# Nanobody edits at a helical surface of Rpo4

An arginine projects from a helix of Rpo4, a DNA-directed RNA polymerase subunit from Thermofilum sp., offering a binder both a positive charge and a long stem to pack against. Nonpolar residues and an acidic helix lie nearby. None of the nanobodies described here has been made or assayed, so every structure and binding effect is a prediction.

Target sequence: MAHASVSAGCPAVTYISRGLNTLPGSGGSPMKVLNERLVPLPVVARILEEESRKRELSSIEAITLEYAKKFSKFAADDAEELLNELESAGLPTEVAVQIVNVAPETEAELRTILAPLSRTFTADDIKRILSLVIKYKRKEVE

Starting nanobody: QVQLVESGGGLVQAGGSLRLSCAASGSDISLYLTGWYRQAPGKQRELVAAINLFDEITYADSVKGRFTLSRDNAKNTVYLQMNSLKPEDTAVYYCNVKESRDYWGQGTQVTVSS

Here is the predicted structure of the unmutated complex.
């Protein structure tokens, strides 16, 4: 069962359990894939839209879908690409998801997102991360 | 268009050294995970060394202490200094940049004779 939530005061971190994939039981065992992981809002929106075609969403899920659609800064594919690039750059998933959700435009905004990490970031580190975000913002303006 | 041009491969005796270079164009490699993979005949391509945006480097266990990866951001180039070469290091070495997808060079042959 897929579910998602957005914490008050933390706009960007979302947990999603993957839905169960079960096969009809007439010749094989049910196959389940159940993972909780952090995904950015555009991916939340895609997942919940897919679920809404299969079943009724709960009231919390429906509110989450509305929020995710309204505040997504990127198409889901672009959000996944940016997330992959941020993780490959060496950022933890929690922080990378927040960067995708917030889409920071300034060094101060980005440093606020990075603050929970107990490591030092040089000015060049910050500029490089912002360059990745800006790259995908330019795609969305088209 | 992202293009990666490897150079520096060749034939070397065991115990010798080579320095590989990968010059990139169409991508600022300082933003991305960049490095070297190698593939020996009949084997899967394997990571040799990679450097991330924060200048943190990961080495395969088999090359630690012998190989050194470095990046010159001004020249948009990564280098692999290979010392104490062994016959098992014989492979085609490929430069890789991980943007939204993987980009690869054409490969450079390294052959280490015993």
């Amino acid at each position: 069962m897929a579910h998602a939530s957005v914490s008050a005061g933390c706009p960007a971190v979302t947990y999603i359990s993957r839905g169960l994939n079960t096969l009809p039981g007439s010749g094989g065992s049910p196959m389940k894939v159940l993972n909780e992981r952090l995904v950015p809002l555009p991916v939340v929106a895609r997942i919940l839209e897919e679920e809404s075609r299969k079943r009724e969403l709960s009231s919390i899920e429906a509110i989450t879908l509305e929020y995710a659609k309204k505040f997504s800064k990127f198409a889901a594919d672009d959000a996944e690409e940016l997330l992959n690039e941020l993780e490959s750059a060496g950022l933890p998933t929690e922080v990378a998801v927040q960067i995708v959700n917030v889409a920071p435009e300034t060094e101060a905004e980005l440093r606020t997102i990075l603050a929970p990490l107990s490591r030092t970031f040089t000015a060049d580190d910050i500029k490089r991360i912002l360059s990745l975000v800006i790259k995908y913002k330019r795609k969305e303006v088209e | 268009q992202v293009q990666l041009v490897e150079s520096g491969g060749g034939l070397v005796q065991a115990g010798g050294s080579l320095r590989l270079s990968c010059a990139a164009s169409g991508s600022d490699i300082s933003l991305y995970l960049t490095g070297w993979y190698r593939q020996a005949p009949g084997k899967q391509r394997e990571l040799v060394a990679a450097i991330n945006l924060f200048d943190e480097i990961t080495y395969a266990d088999s090359v630690k202490g012998r190989f050194t990866l470095s990046r010159d951001n001004a020249k948009n180039t990564v280098y692999l200094q290979m010392n104490s070469l062994k016959p098992e290091d014989t492979a085609v070495y490929y430069c890789n940049v991980k943007e939204s997808r993987d980009y690869w060079g054409q490969g450079t042959q390294v052959t280490v004779s015993s």

Numbering is sequential along each chain. Initially, the binder's L31 (CDR1) and L53 (CDR2) rest against that arginine, R128, while its F54 (CDR2) lies among target G90, L91, R119, F121, D125 and I129. Binder Y32 (CDR1) and S100 (CDR3) meet target E85. All edits are to the binder, and each variant is compared with the parent sequence, the best design up to that point.

## Y to V at position 32, N to L at 52, L to W at 53 and F to W at 54

The binder bearing these edits is predicted to stick far worse than the parent sequence. Valine cannot replace the hydrogen bond from Y32 to target K135, and adjacent tryptophans may crowd the surface around target I129. No reliable pose emerges, and the individual effects cannot be separated.

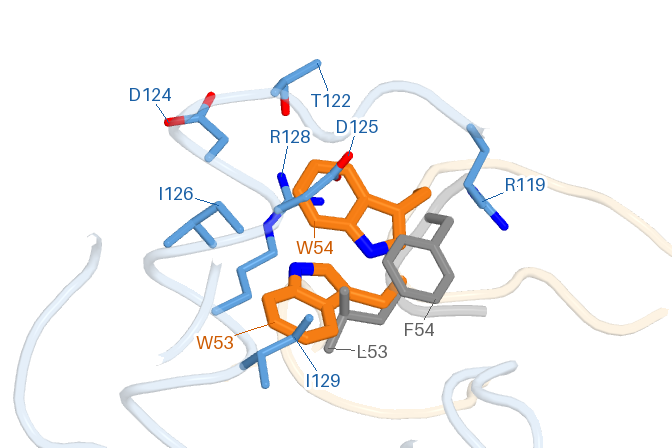
L to W at 53 and F to W at 54, overlaid on the parent pose near R119, D125, R128 and I129, with old side chains gray, new ones orange and target residues blue. Here and below, any dashes link polar atoms that lie close in one sampled model; the text counts only contacts that most of the models share.

## F to R at position 54

With this CDR2 edit, the predicted grip is far weaker. The parent's ring packs against target L91, F121 and I129. Arginine would bring charge into this greasy patch, close to target R119, which plausibly explains why the model finds no convincing placement.

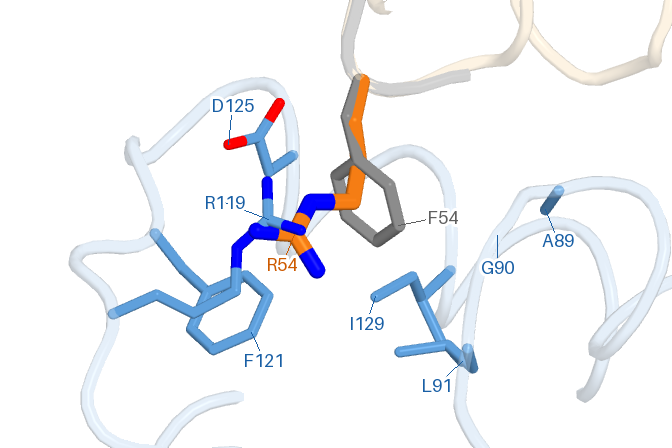
F to R at 54, overlaid on the parent pose among L91, R119, F121 and I129.

## L to H at position 33 and S to H at 100

Predicted binding for this variant shows a gain, and both edits enter the parent sequence. H33 in CDR1 only grazes target S88 and A89. H100 keeps serine's backbone hydrogen bond to target E85 and packs on both E81 and E85, suggesting that a larger polar ring suits this acidic helix. Binder L53 also gains a backbone bond to target A89. Neither edit can be credited alone.

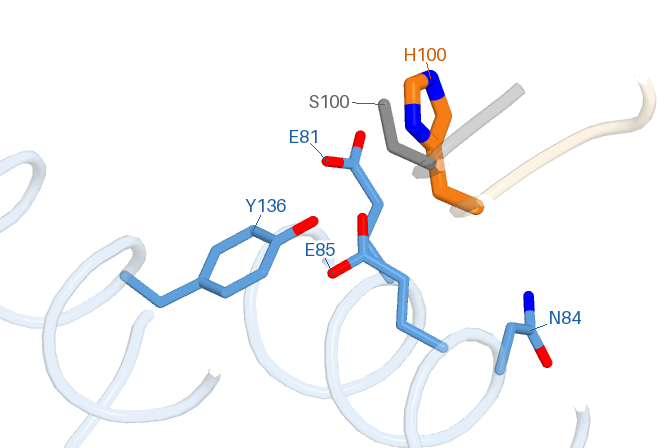
S to H at 100 beside E81, N84, E85 and Y136.

## Y to K at position 32 and K to E at 98

The binder carrying this pair is expected to stick far worse, and its pose is uncertain. Y32 packs on target E85 and L132 and bonds to K135, which a lysine might repel. K98 in CDR3 only brushes target S88, but glutamate there could be unwelcome near the acidic helix.

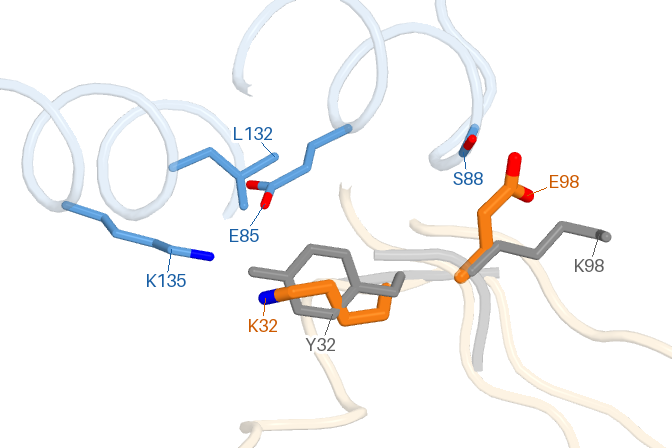
Y to K at 32 and K to E at 98, overlaid on the parent pose near E85, S88, L132 and K135.

## Y to I at position 32, D to K at 55, E to N at 99 and H to N at 100

With these edits, the modelled grip is far poorer, and no dependable complex results. They remove the groups forming two salt bridges, binder D55 to target R128 and binder E99 to target K135, along with the rings at 32 and 100. Any of these changes could contribute.

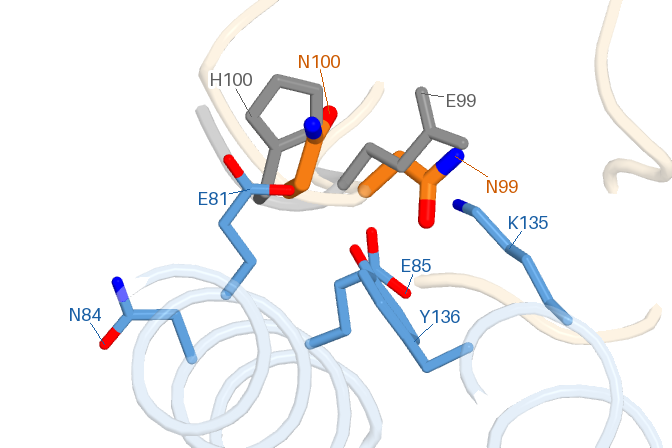
E to N at 99 and H to N at 100, overlaid on the parent pose near E81, E85 and K135.

## Y to R at position 32 and N to L at 52

The computed result for this variant is a large loss of binding, without a settled pose. Arginine replaces a ring near target L132 and K135 with a flexible positive side chain. N52 in CDR2 makes only glancing contact with target A89 and G90, so its contacts say little about the effect of leucine.

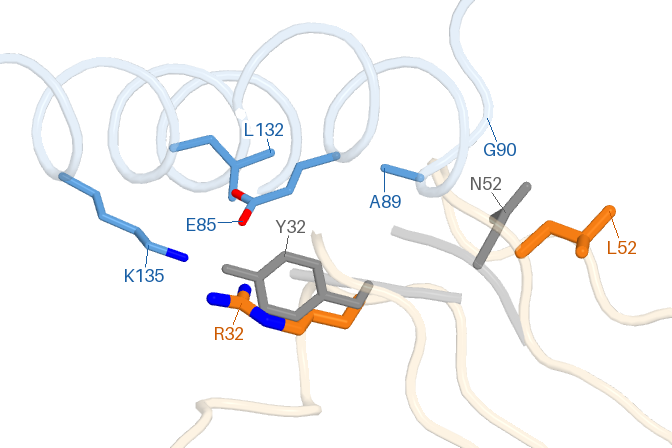
Y to R at 32 and N to L at 52, overlaid on the parent pose near E85, A89, G90 and K135.

## L to I at position 31

The binder bearing this single CDR1 edit is predicted to stick far worse and cannot be placed with confidence. L31 lies against target R128, S131 and L132. Isoleucine is equally large and nonpolar, so its branching next to the backbone may disturb the fit or the loop's shape.

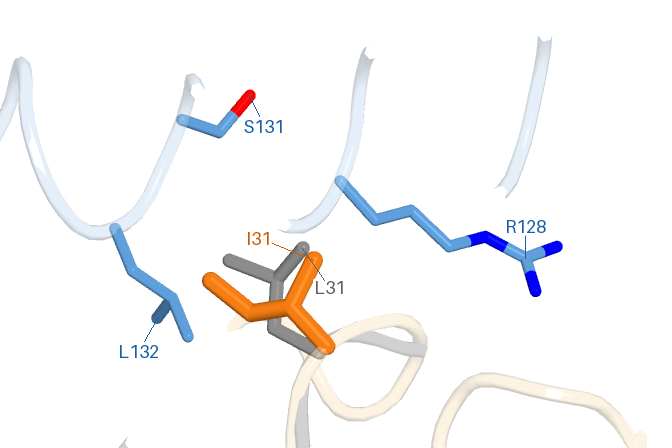
L to I at 31, overlaid on the parent pose against R128, S131 and L132.

## S to K at position 30 and L to S at 31

With this CDR1 pair, the expected grip is far weaker and the pose unresolved. Lysine puts positive charge where S30 skims target R128, while serine is probably too short to reproduce leucine's packing on target L132. Either could be responsible.

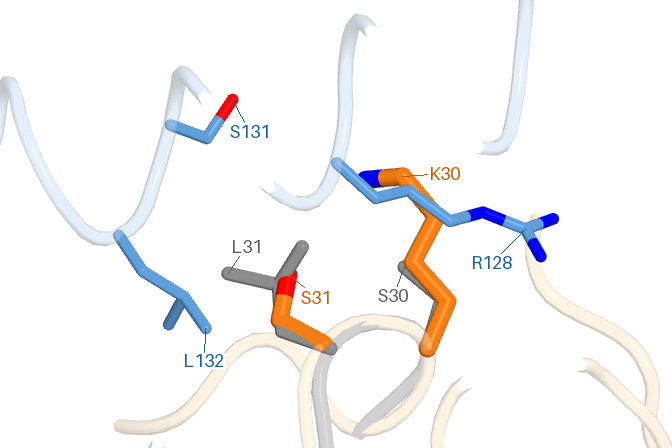
S to K at 30 and L to S at 31, overlaid on the parent pose near R128, S131 and L132.

## S to Y at position 30 and E to Q at 56

Modelled binding for this variant falls far below the parent's, with no trustworthy pose. Glutamine lacks the charge that lets E56 in CDR2 form a salt bridge with target R119, and tyrosine may be too bulky beside target R128.

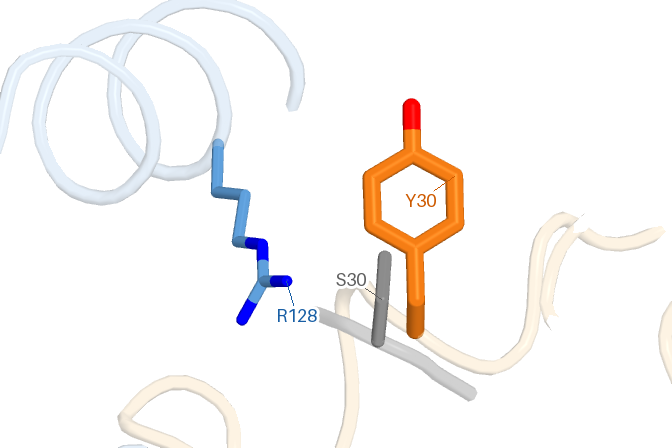
S to Y at 30 beside R128.

## S to A at position 30, L to M at 31, H to Y at 33 and L to M at 53

The binder bearing these edits is predicted to stick better, and all are carried forward. A30 packs on target R128, M31 exchanges target S131 for I129, and M53 extends to target D125. Flexible methionines may follow this helix well. Y33 packs on target S88 and forms hydrogen bonds involving the backbone, where histidine had only a light touch.

Elsewhere, binder D28 gains a salt bridge with R128 and binder K98 a backbone bond to S88, while binder Y32 loses its contacts with L132 and K135. The gain belongs to the set as a whole.

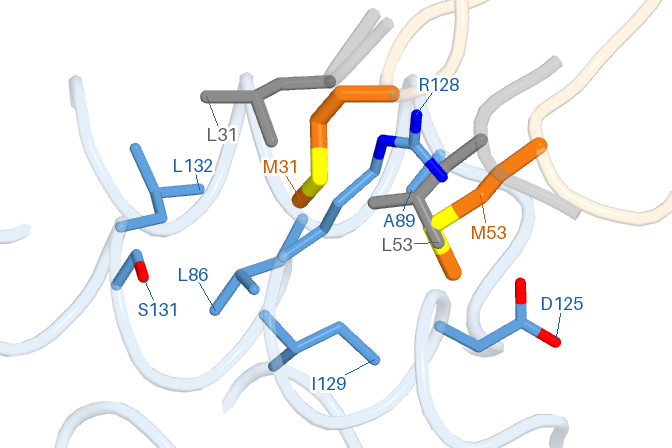
L to M at 31 and 53 near A89, D125, R128, I129 and L132.

## Y to L at position 33 and N to Y at 52

With these edits, the computed grip is far worse, and no credible pose remains. Y33 lies against target S88 and N52 against target G90. The starting design accommodates leucine at 33, so crowding by tyrosine at 52 is a reasonable but unproven explanation.

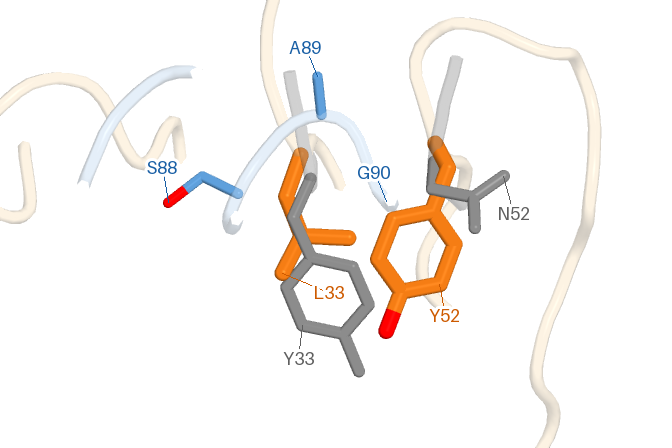
Y to L at 33 and N to Y at 52 near S88, A89 and G90.

## M to Y at position 31, Y to K at 32, M to N at 53 and H to S at 100

Predicted binding for this variant shows a large loss, and its placement is doubtful. Both methionines that cover target R128 and I129 are replaced, one by a rigid ring and one by a short polar group. The rings contacting target E85 also go, leaving no single identifiable cause.

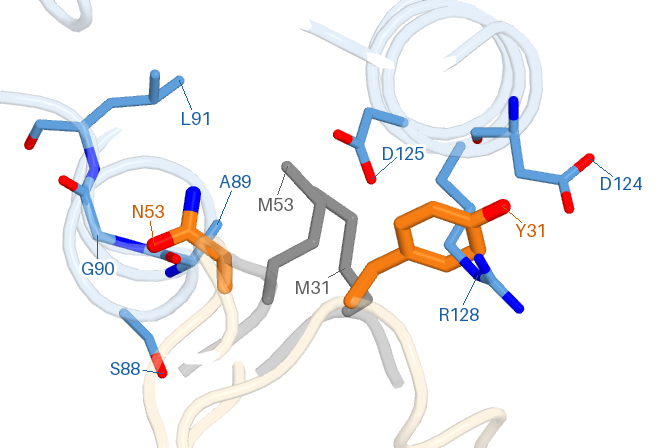
M to Y at 31 and M to N at 53, overlaid on the parent pose near A89, D125 and R128.

## Y to H at position 33

The binder with histidine restored here is expected to stick better and becomes the parent sequence. H33 keeps tyrosine's packing and backbone bonds at target S88. Binder Y32 gains packing on S88 and binder N52 on target A89, while binder M31 leaves target I129. The smaller ring may let its neighbours settle closer.

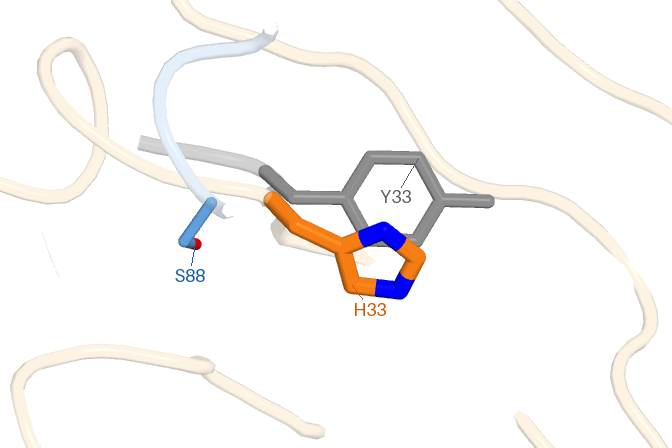
Y to H at 33 beside S88.

## A to S at position 30, Y to H at 32, F to Y at 54 and H to Y at 100

With these edits, the predicted grip is far weaker and the pose unreliable. Tyrosine at 54 adds a hydroxyl near target L91 and F121, histidine at 32 shortens the reach toward target E85, and tyrosine at 100 enlarges the ring beside target E81. Serine at 30 is tolerated in earlier parents, making it a less likely cause.

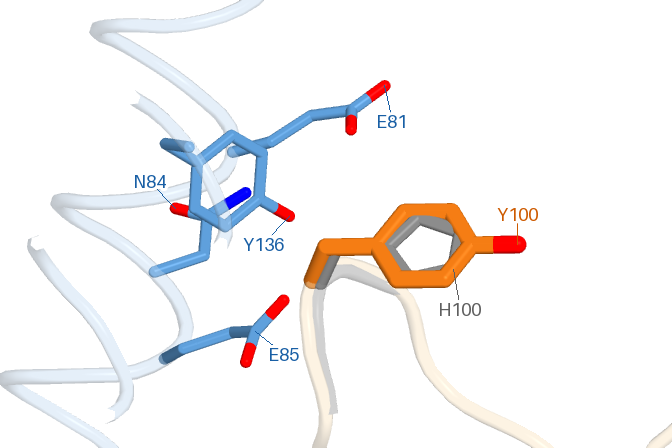
H to Y at 100, overlaid on the parent pose near E81, N84, E85 and Y136.

## M to L at position 31 and E to I at 99

The modelled result for this variant is a gain in binding, and both edits are kept. E99 in CDR3 sits close to the like-charged target E85; isoleucine retains the packing and presumably relieves the repulsion. L31 holds target R128 but lacks methionine's contact with L132. Binder F54 regains target I129, and binder M53 trades packing on D125 for a backbone bond to R128. The two edits are not assessed separately.

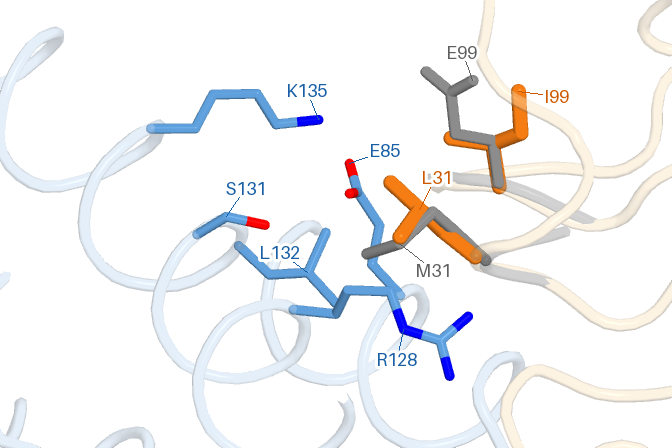
M to L at 31 and E to I at 99 near E85, R128, L132 and K135.

## F to L at position 54

The binder bearing this edit is predicted to stick far worse, with no well-defined pose. F54 spans target A89, G90, L91, R119, F121, D125 and I129. Leucine is also nonpolar, so the loss suggests that the ring's size and flat shape matter.

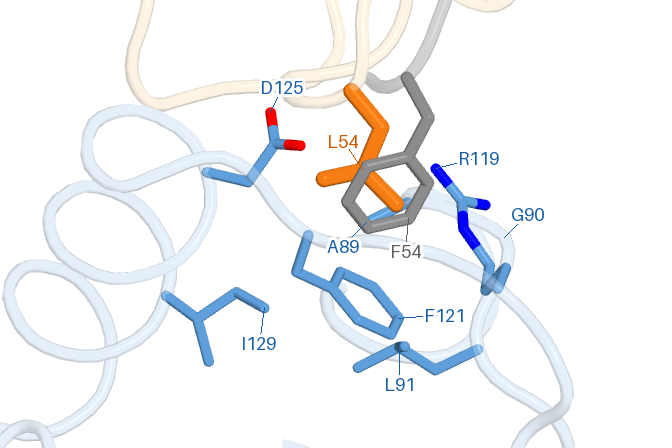
F to L at 54 among G90, L91, R119, F121 and I129.

## The resulting design

The best design overall has a confidently modelled interface and is predicted to bind far better than the start. It carries S to A at position 30, L to H at 33, L to M at 53, E to I at 99 and S to H at 100.

Final nanobody: QVQLVESGGGLVQAGGSLRLSCAASGSDIALYHTGWYRQAPGKQRELVAAINMFDEITYADSVKGRFTLSRDNAKNTVYLQMNSLKPEDTAVYYCNVKIHRDYWGQGTQVTVSS

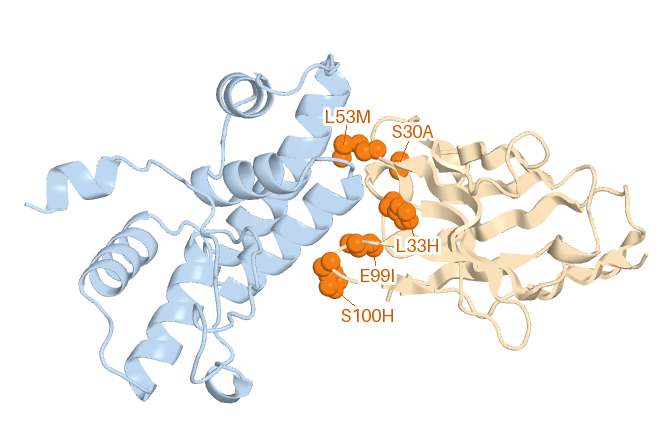
The final complex, with the target pale blue, the binder pale orange and side chains differing from the start as orange spheres.

## What the target wants from a binder

The predictions favor phenylalanine at binder position 54, against target L91, F121 and I129; arginine or leucine alone causes a large predicted loss. Around target R128, they favor leucine or methionine at 31 and 53 and a small residue at 30, and they disfavor isoleucine at 31. At target S88, histidine at 33 is preferred to tyrosine.

Along the acidic helix, the favored combination is Y32, an uncharged I99 and H100, while binder E56 pairs with target R119. Support for these choices comes only from grouped edits. The same caution applies to replacing Y32, enlarging N52, or putting lysine at 30 or 55: each appears only in variants predicted to bind far worse and is best avoided.